# Mutating a nanobody against a mycosubtilin synthase carrier domain

The target is the carrier domain of mycosubtilin synthase subunit C from Bacillus subtilis.

Target sequence: APRTELEKILAATWESVLGLERVGVSDHFFELGGDSIKSIQVSSRLYQAGYKFEIKHLFKYPTISELVPYVEPVT

Starting nanobody, numbered sequentially along the chain: QVQLVESGGGLVQAGASLRLSCAASGSIDDSSDIQLGWYRQAPGKQRELVAAIITIGNRINYADSVKGRFTISRDRAKNMVYLQMNSLKPEDTAVYYCNFFEVLDHGYYDSWGQGTQVTVSS

This is the structural model for those sequences.
Amino acid sequence: APRTELEKILAATWESVLGLERVGVSDHFFELGGDSIKSIQVSSRLYQAGYKFEIKHLFKYPTISELVPYVEPVT
Amino acid sequence: QVQLVESGGGLVQAGASLRLSCAASGSIDDSSDIQLGWYRQAPGKQRELVAAIITIGNRINYADSVKGRFTISRDRAKNMVYLQMNSLKPEDTAVYYCNFFEVLDHGYYDSWGQGTQVTVSS
Repeated sequence: APRTELEKILAATWESVLGLERVGVSDHFFELGGDSIKSIQVSSRLYQAGYKFEIKHLFKYPTISELVPYVEPVT
Repeated sequence: QVQLVESGGGLVQAGASLRLSCAASGSIDDSSDIQLGWYRQAPGKQRELVAAIITIGNRINYADSVKGRFTISRDRAKNMVYLQMNSLKPEDTAVYYCNFFEVLDHGYYDSWGQGTQVTVSS
């Protein structure tokens, strides 16, 4: 299935922070080498792109597809 | 709050082993989503992950450069975190920091030790 725009933004952000060429929407953030510092970096970069989420949601829902419902526009 | 004190650093020859200890004080709520780990910072470089225990999913993560050589462990009864470092290389030279990270309803809490120097000579 095609990715949504938010899924594309999240994938690019994770790729940049984790230093990976490609991140799938079902890939697990912490299995890809994520940690607490990288979760903060993802939050910060996403905020600069106009979106926010609570760190607790990334820890509980560590794939892009699971996290999407908890990502909100900054307004 | 959680305070962290590292020990066990020193100067060793390449190929040697060291064991770092981190004593945590204060309450650690294991029902919370937490990370306990070791980071390091070499001169002129950014602080980087070495090893972390992440309680969700009972995960242990290692930096690629230390996999197979370093082992993180925890003694919950003594409130201690350890880093066993085997087959040390000059590129492992850095200040090693113990880290506690706790996920909160909003935001997070983190705490860092003062660091312990590890120097590996060739």

All structures and binding outcomes here are computed predictions, not measurements.

## Candidate 1: G to S at position 107

Is G to S at position 107, in CDR3, likely to harm binding?

Prediction: Yes, it is likely harmful. The backbone of G107 hydrogen-bonds to target E54, whereas serine makes no lasting contact. A new salt bridge between binder D105 and target K56 apparently does not compensate. The starting design remains the running best.

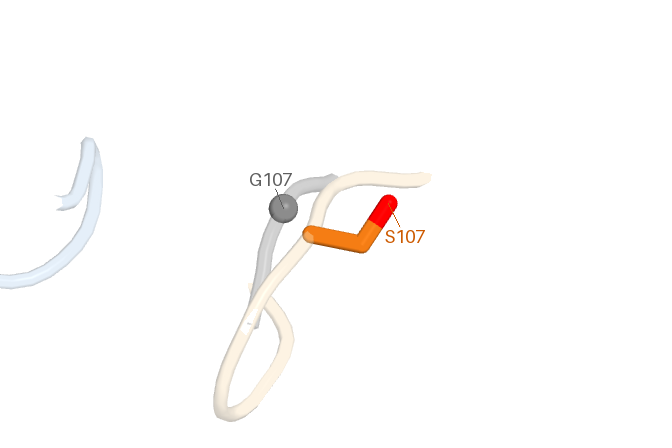
G to S at position 107, with old side chains gray, new ones orange and target residues blue in close-ups, though none is near enough to appear here. Throughout, dashed lines are the polar contacts of just the one model drawn; the discussion ignores those that don't recur across predictions.

## Candidate 2: I to A at position 56

With I to A at position 56, in CDR2, would the binder lose grip?

Prediction: No, its grip is expected to tighten. Isoleucine rests against target F59, while alanine only grazes it. Reduced contact does not itself explain the gain, though a smaller side chain may relieve crowding. A56 is carried forward.

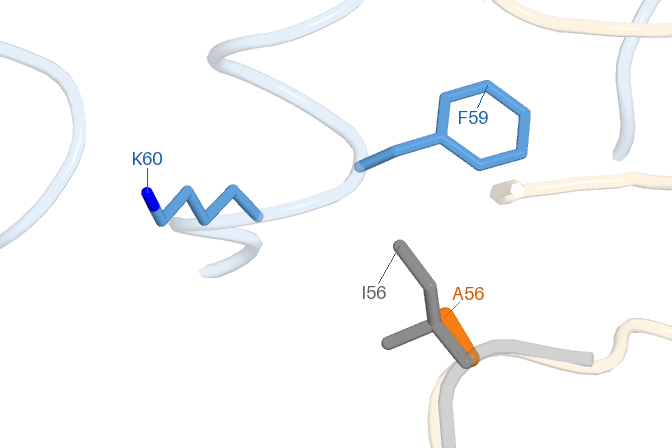
I to A at position 56, with target F59 and K60.

## Candidate 3: R to F at position 59

What affinity change is expected from R to F at position 59, in CDR2?

Prediction: None to speak of. Arginine lies against target F30 and E31, forming a salt bridge with the latter. Phenylalanine loses the bridge but touches both residues and target H28, while binder A56 settles against target F59. Added packing may offset the lost charge pair. The binder keeps R59.

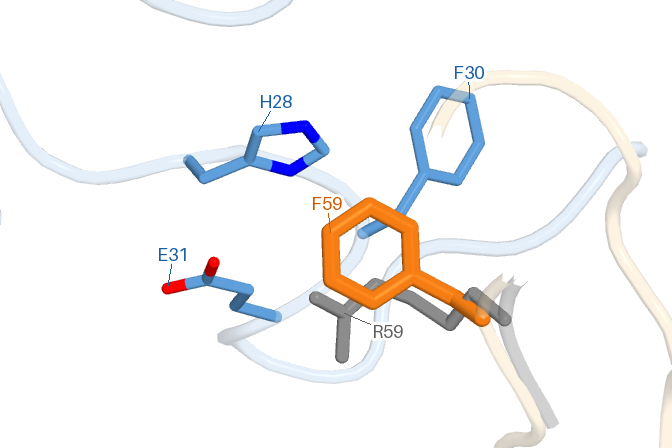
R to F at position 59, with target H28, F30 and E31.

## Candidate 4: V to I at position 103

Does V to I at position 103, in CDR3, give better affinity than the running best has?

Prediction: No, predicted affinity is much poorer. Valine nestles against target I55, K56 and F59, while isoleucine keeps only the last two. Both are hydrophobic, so the extra carbon probably spoils a close fit. V103 stays.

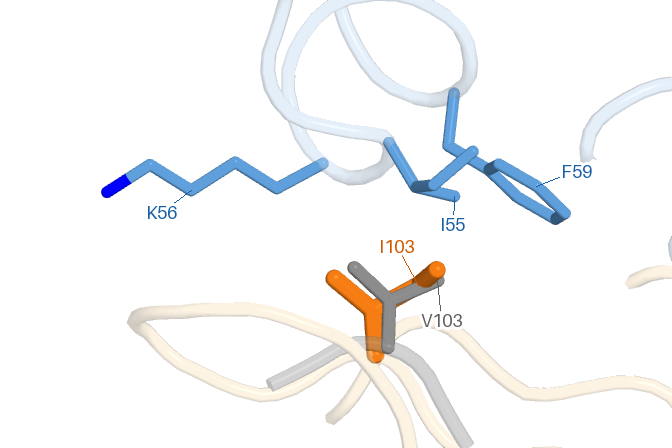
V to I at position 103, with target I55, K56 and F59.

## Candidate 5: G to R at position 107

Can a variant with G to R at position 107 out-bind the running best?

Prediction: No, it is predicted to fall far short. Glycine only brushes target E54 in the running best, and arginine finds no stable partner, so contacts explain little. Since serine also hurts, this loop may need glycine's backbone freedom. G107 stays.

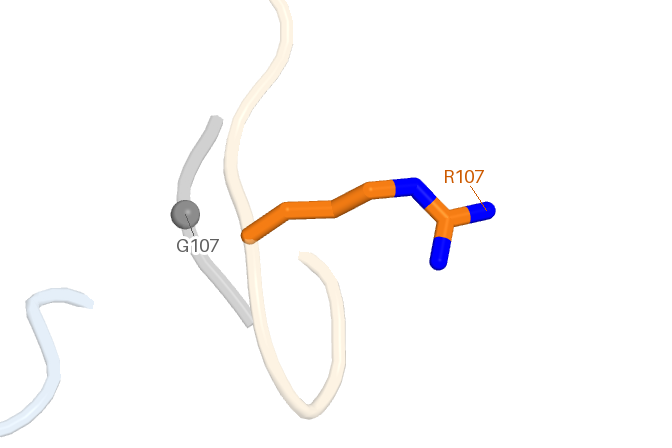
G to R at position 107, with no target residue close enough to draw.

## Candidate 6: I to F at position 54 and D to M at position 110

Are I to F at position 54 and D to M at position 110 together likely to harm binding?

Prediction: No, they are likely beneficial. In CDR2, F54 keeps isoleucine's contact with target F30 and adds target D35. In CDR3, methionine replaces an unengaged aspartate and reaches target I37 and I40. Burying more nonpolar surface plausibly helps, though neither mutation can be credited alone. Both are carried forward.

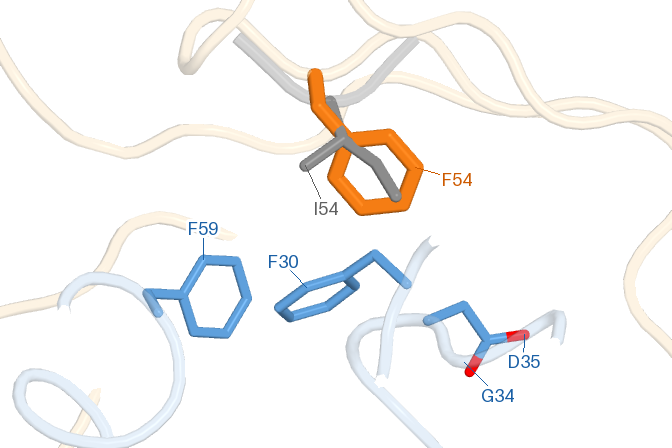
I to F at position 54, with target F30, G34, D35 and F59.

## Candidate 7: R to I at position 59 and Y to V at position 108

With R to I at position 59 and Y to V at position 108, would the binder lose grip?

Prediction: Yes, its modelled grip loosens sharply. Position 59 trades target F30 and E31, salt bridge included, for target H28. In CDR3, position 108 shifts from target I40 to I55. Binder F101, H106 and M110 also lose contacts with target I40, E54 and I37, respectively. Either mutation could be responsible, and neither is kept.

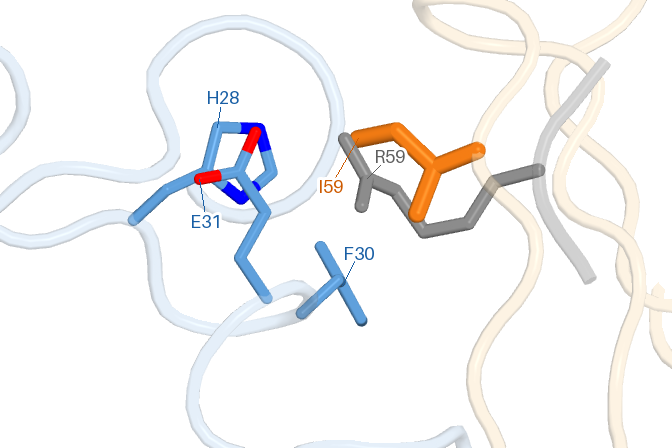
R to I at position 59, with target H28, F30 and E31.

## Candidate 8: N to S at position 99

What affinity change is expected from N to S at position 99, in CDR3?

Prediction: Essentially none. Asparagine scarcely reaches target S36, and the shorter serine makes no persistent contact, so there seems little to lose. The running best is unchanged.

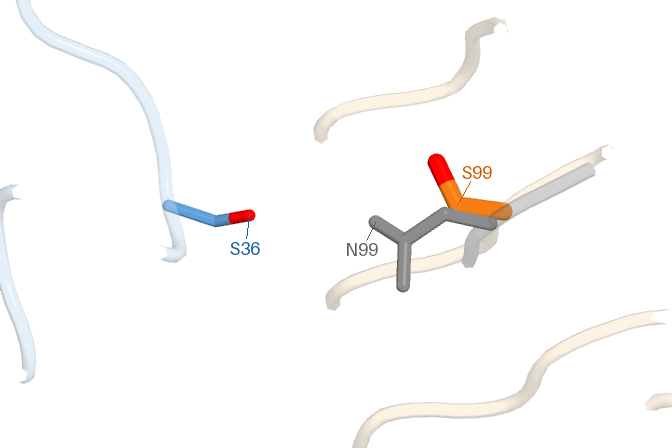
N to S at position 99, with target S36.

## Candidate 9: D to T at position 33 and Q to W at position 35

Do D to T at position 33 and Q to W at position 35, both in CDR1, improve affinity?

Prediction: No, computed affinity is far poorer. Threonine, like aspartate, touches target F59. Tryptophan adds packing with target F30 and D35 and keeps one hydrogen bond to target S36, but loses glutamine's bond to that residue's backbone.

Binder N99 gains a bond to target S36, yet binder F54 leaves target D35 and binder R59 stops packing against target F30 and E31. The bulky ring may displace its neighbours, but the mutations' effects cannot be separated. Both are dropped.

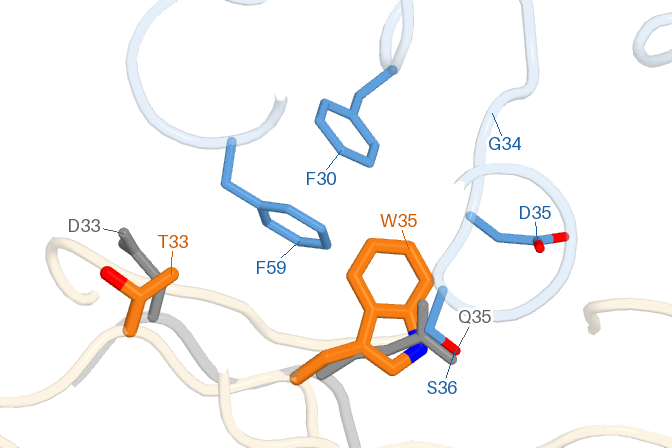
Q to W at position 35 and D to T at position 33, with target F30, G34, D35, S36 and F59.

## Candidate 10: N to Y at position 99

Can a variant with N to Y at position 99 out-bind the running best?

Prediction: No, it is expected to trail by a wide margin. Like asparagine, tyrosine only skims target S36. Binder Q35 and Y39 gain contacts, but binder D33, F54 and R59 lose their packing against target F59, D35 and F30, respectively. The large ring may shift how the binder sits. It is not kept.

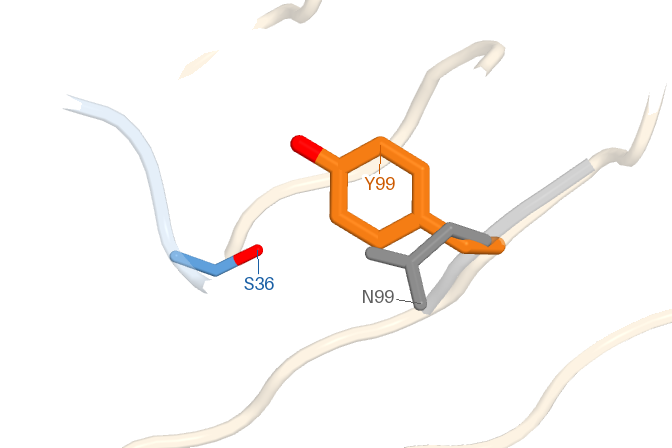
N to Y at position 99, with target S36.

## Candidate 11: S to G at position 32 and N to G at position 58

Are S to G at position 32 and N to G at position 58 likely to harm binding?

Prediction: No, they are likely neutral. Neither position, in CDR1 and CDR2 respectively, engages the target before or after. Binder F54 picks up target F59 without evident benefit. Neither mutation is adopted.

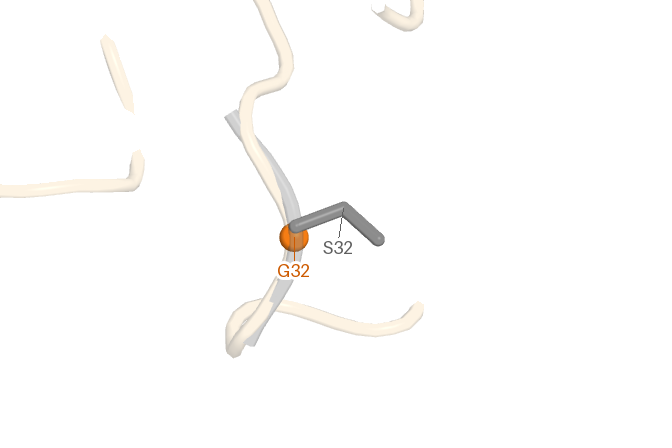
S to G at position 32, with no target residue close enough to draw.

## Candidate 12: V to L at position 103

With V to L at position 103, would the binder lose grip?

Prediction: Yes, its predicted grip loosens greatly. Leucine retains valine's contacts with target I55, K56 and F59, and binder F54 and Y108 gain packing. However, binder F101 loses target I40 and I55, and binder D33 loses target F59. As with isoleucine, a larger side chain seems to fit poorly. V103 stays.

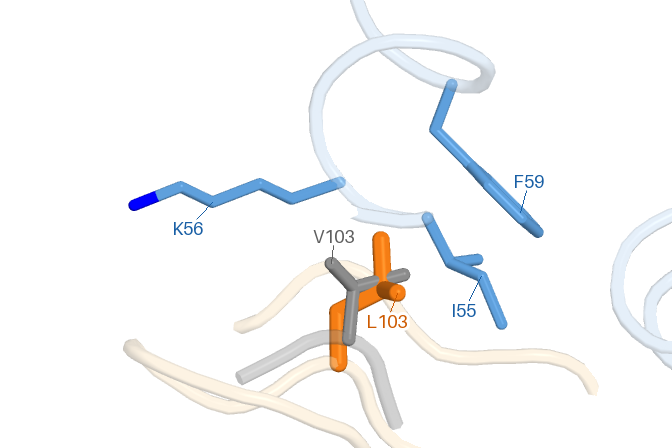
V to L at position 103, with target I55, K56 and F59.

## Candidate 13: F to Q at position 101

What affinity change is expected from F to Q at position 101, in CDR3?

Prediction: A large decrease. Phenylalanine sits against target S36, I40, I55 and F59. With glutamine, the binder cannot be placed reliably, so its contacts are unknown. A polar amide is probably a poor match for this largely hydrophobic patch. F101 stays.

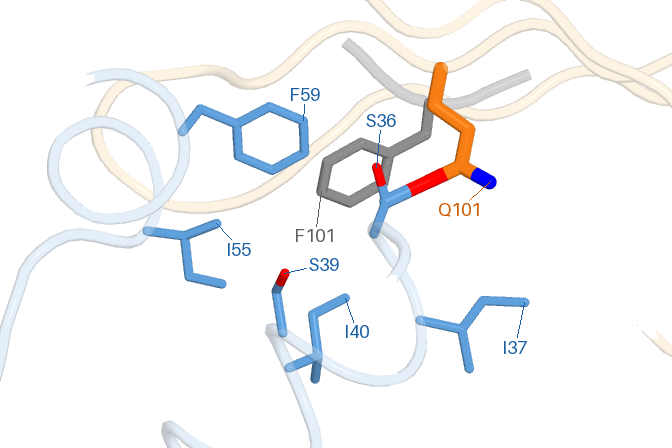
F to Q at position 101, with target S36, I37, S39, I40, I55 and F59.

## Candidate 14: L to M at position 36

Does L to M at position 36, in CDR1, give better affinity than the running best has?

Prediction: No, modelled affinity is about equal. Neither side chain holds a target contact. Elsewhere, binder F54 gains target F59 while binder R59 loses its packing with target E31. L36 stays.

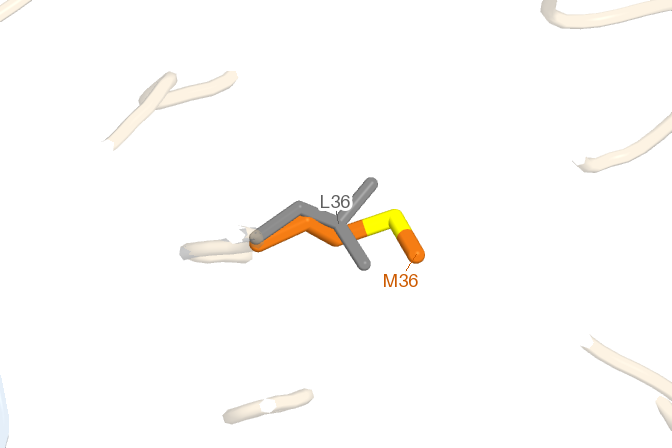
L to M at position 36, with no target residue close enough to draw.

## Candidate 15: F to Y at position 101

Can a variant with F to Y at position 101 out-bind the running best?

Prediction: No, it is predicted to fall short. Tyrosine adds a hydrogen bond to target S39 but loses target I55. Binder N99 and M110 gain contacts with target S36, while M110 leaves target I37 and binder D105 loses its backbone bond to target K56. The ring appears to preserve most packing, with the hydroxyl nudging it out of place. F101 stays.

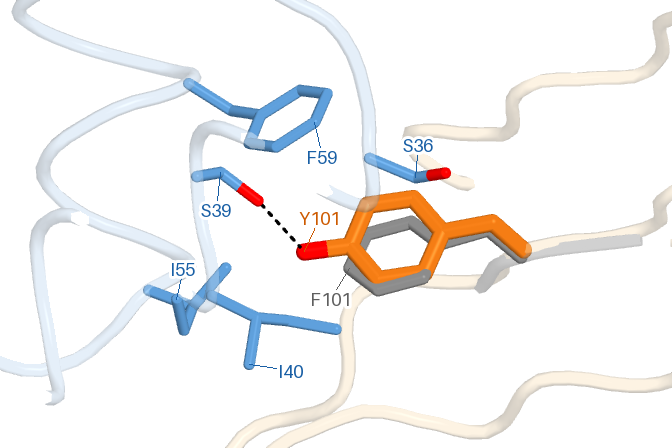
F to Y at position 101, with target S36, S39, I40, I55 and F59.

## Candidate 16: N to E at position 99

Is N to E at position 99 likely to harm binding?

Prediction: No, it is likely beneficial. Glutamate hydrogen-bonds to target S36, which asparagine only grazes, although binder M110 loses target I37. Glutamate plausibly offers the reach that serine lacks without tyrosine's bulk. E99 is carried forward.

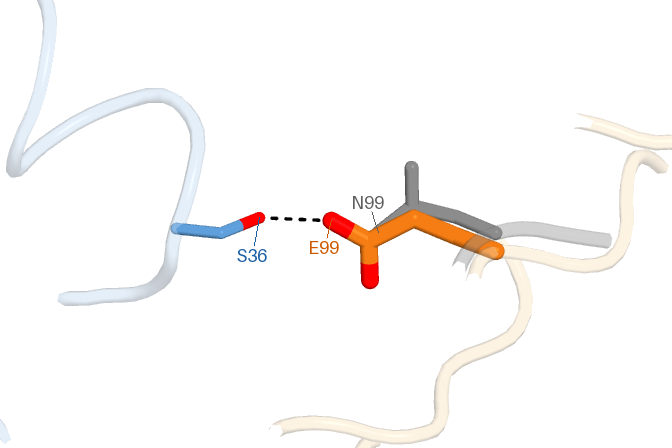
N to E at position 99, with target S36.

## Candidate 17: H to M at position 106

With H to M at position 106, in CDR3, would the binder lose grip?

Prediction: No, its expected grip stays about the same. Histidine's hydrogen bond to target E54 gives way to a glancing contact, and binder M110 loses target I40. These contacts seem dispensable here, but nothing is gained, so H106 stays.

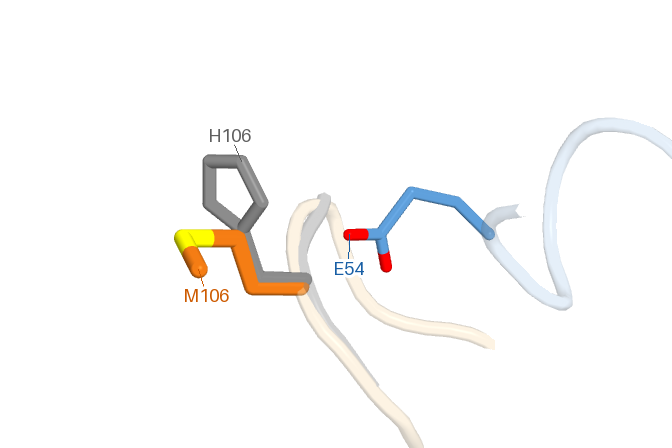
H to M at position 106, with target E54.

## The resulting design

The overall best combines I to F at position 54, I to A at position 56, N to E at position 99 and D to M at position 110. It is predicted to bind far better than the starting nanobody, with a confidently modelled interface.

Final sequence: QVQLVESGGGLVQAGASLRLSCAASGSIDDSSDIQLGWYRQAPGKQRELVAAIFTAGNRINYADSVKGRFTISRDRAKNMVYLQMNSLKPEDTAVYYCEFFEVLDHGYYMSWGQGTQVTVSS

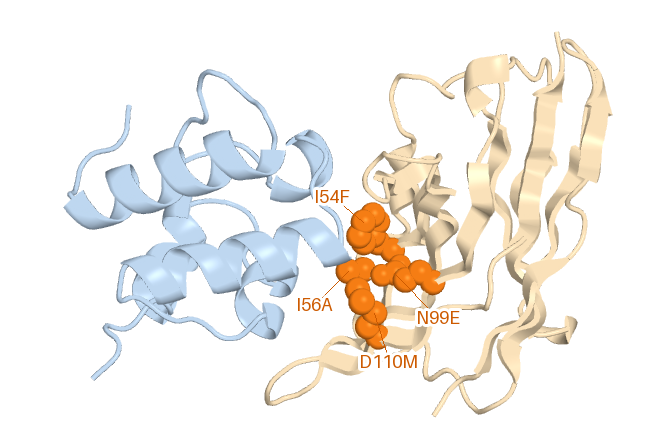
The final complex, with the target pale blue, the binder pale orange and side chains that differ from the start as orange spheres.

## What this target wants from a binder

The predictions favor closely fitted hydrophobic side chains against target I40, I55 and F59, namely phenylalanine at binder position 101 and valine at 103. They also favor a small alanine at 56 and, as a pair, phenylalanine at 54 and methionine at 110.

Around target S36, they favor hydrogen-bonding side chains: binder Q35, Y39 and E99. Binder R59 pairs with target E31, though phenylalanine serves about as well there, and binder Y108 covers target I40. Framework residues Y39, L49 and W112 support the interface at target D35 and I37, but no candidate tests them.

The predictions argue against adding polarity at binder position 101, enlarging V103, replacing G107 or placing a bulky ring at 99, and against the paired mutations tried at 33 and 35 and at 59 and 108. A new contact alone does not ensure better predicted binding, especially when neighbouring contacts are lost.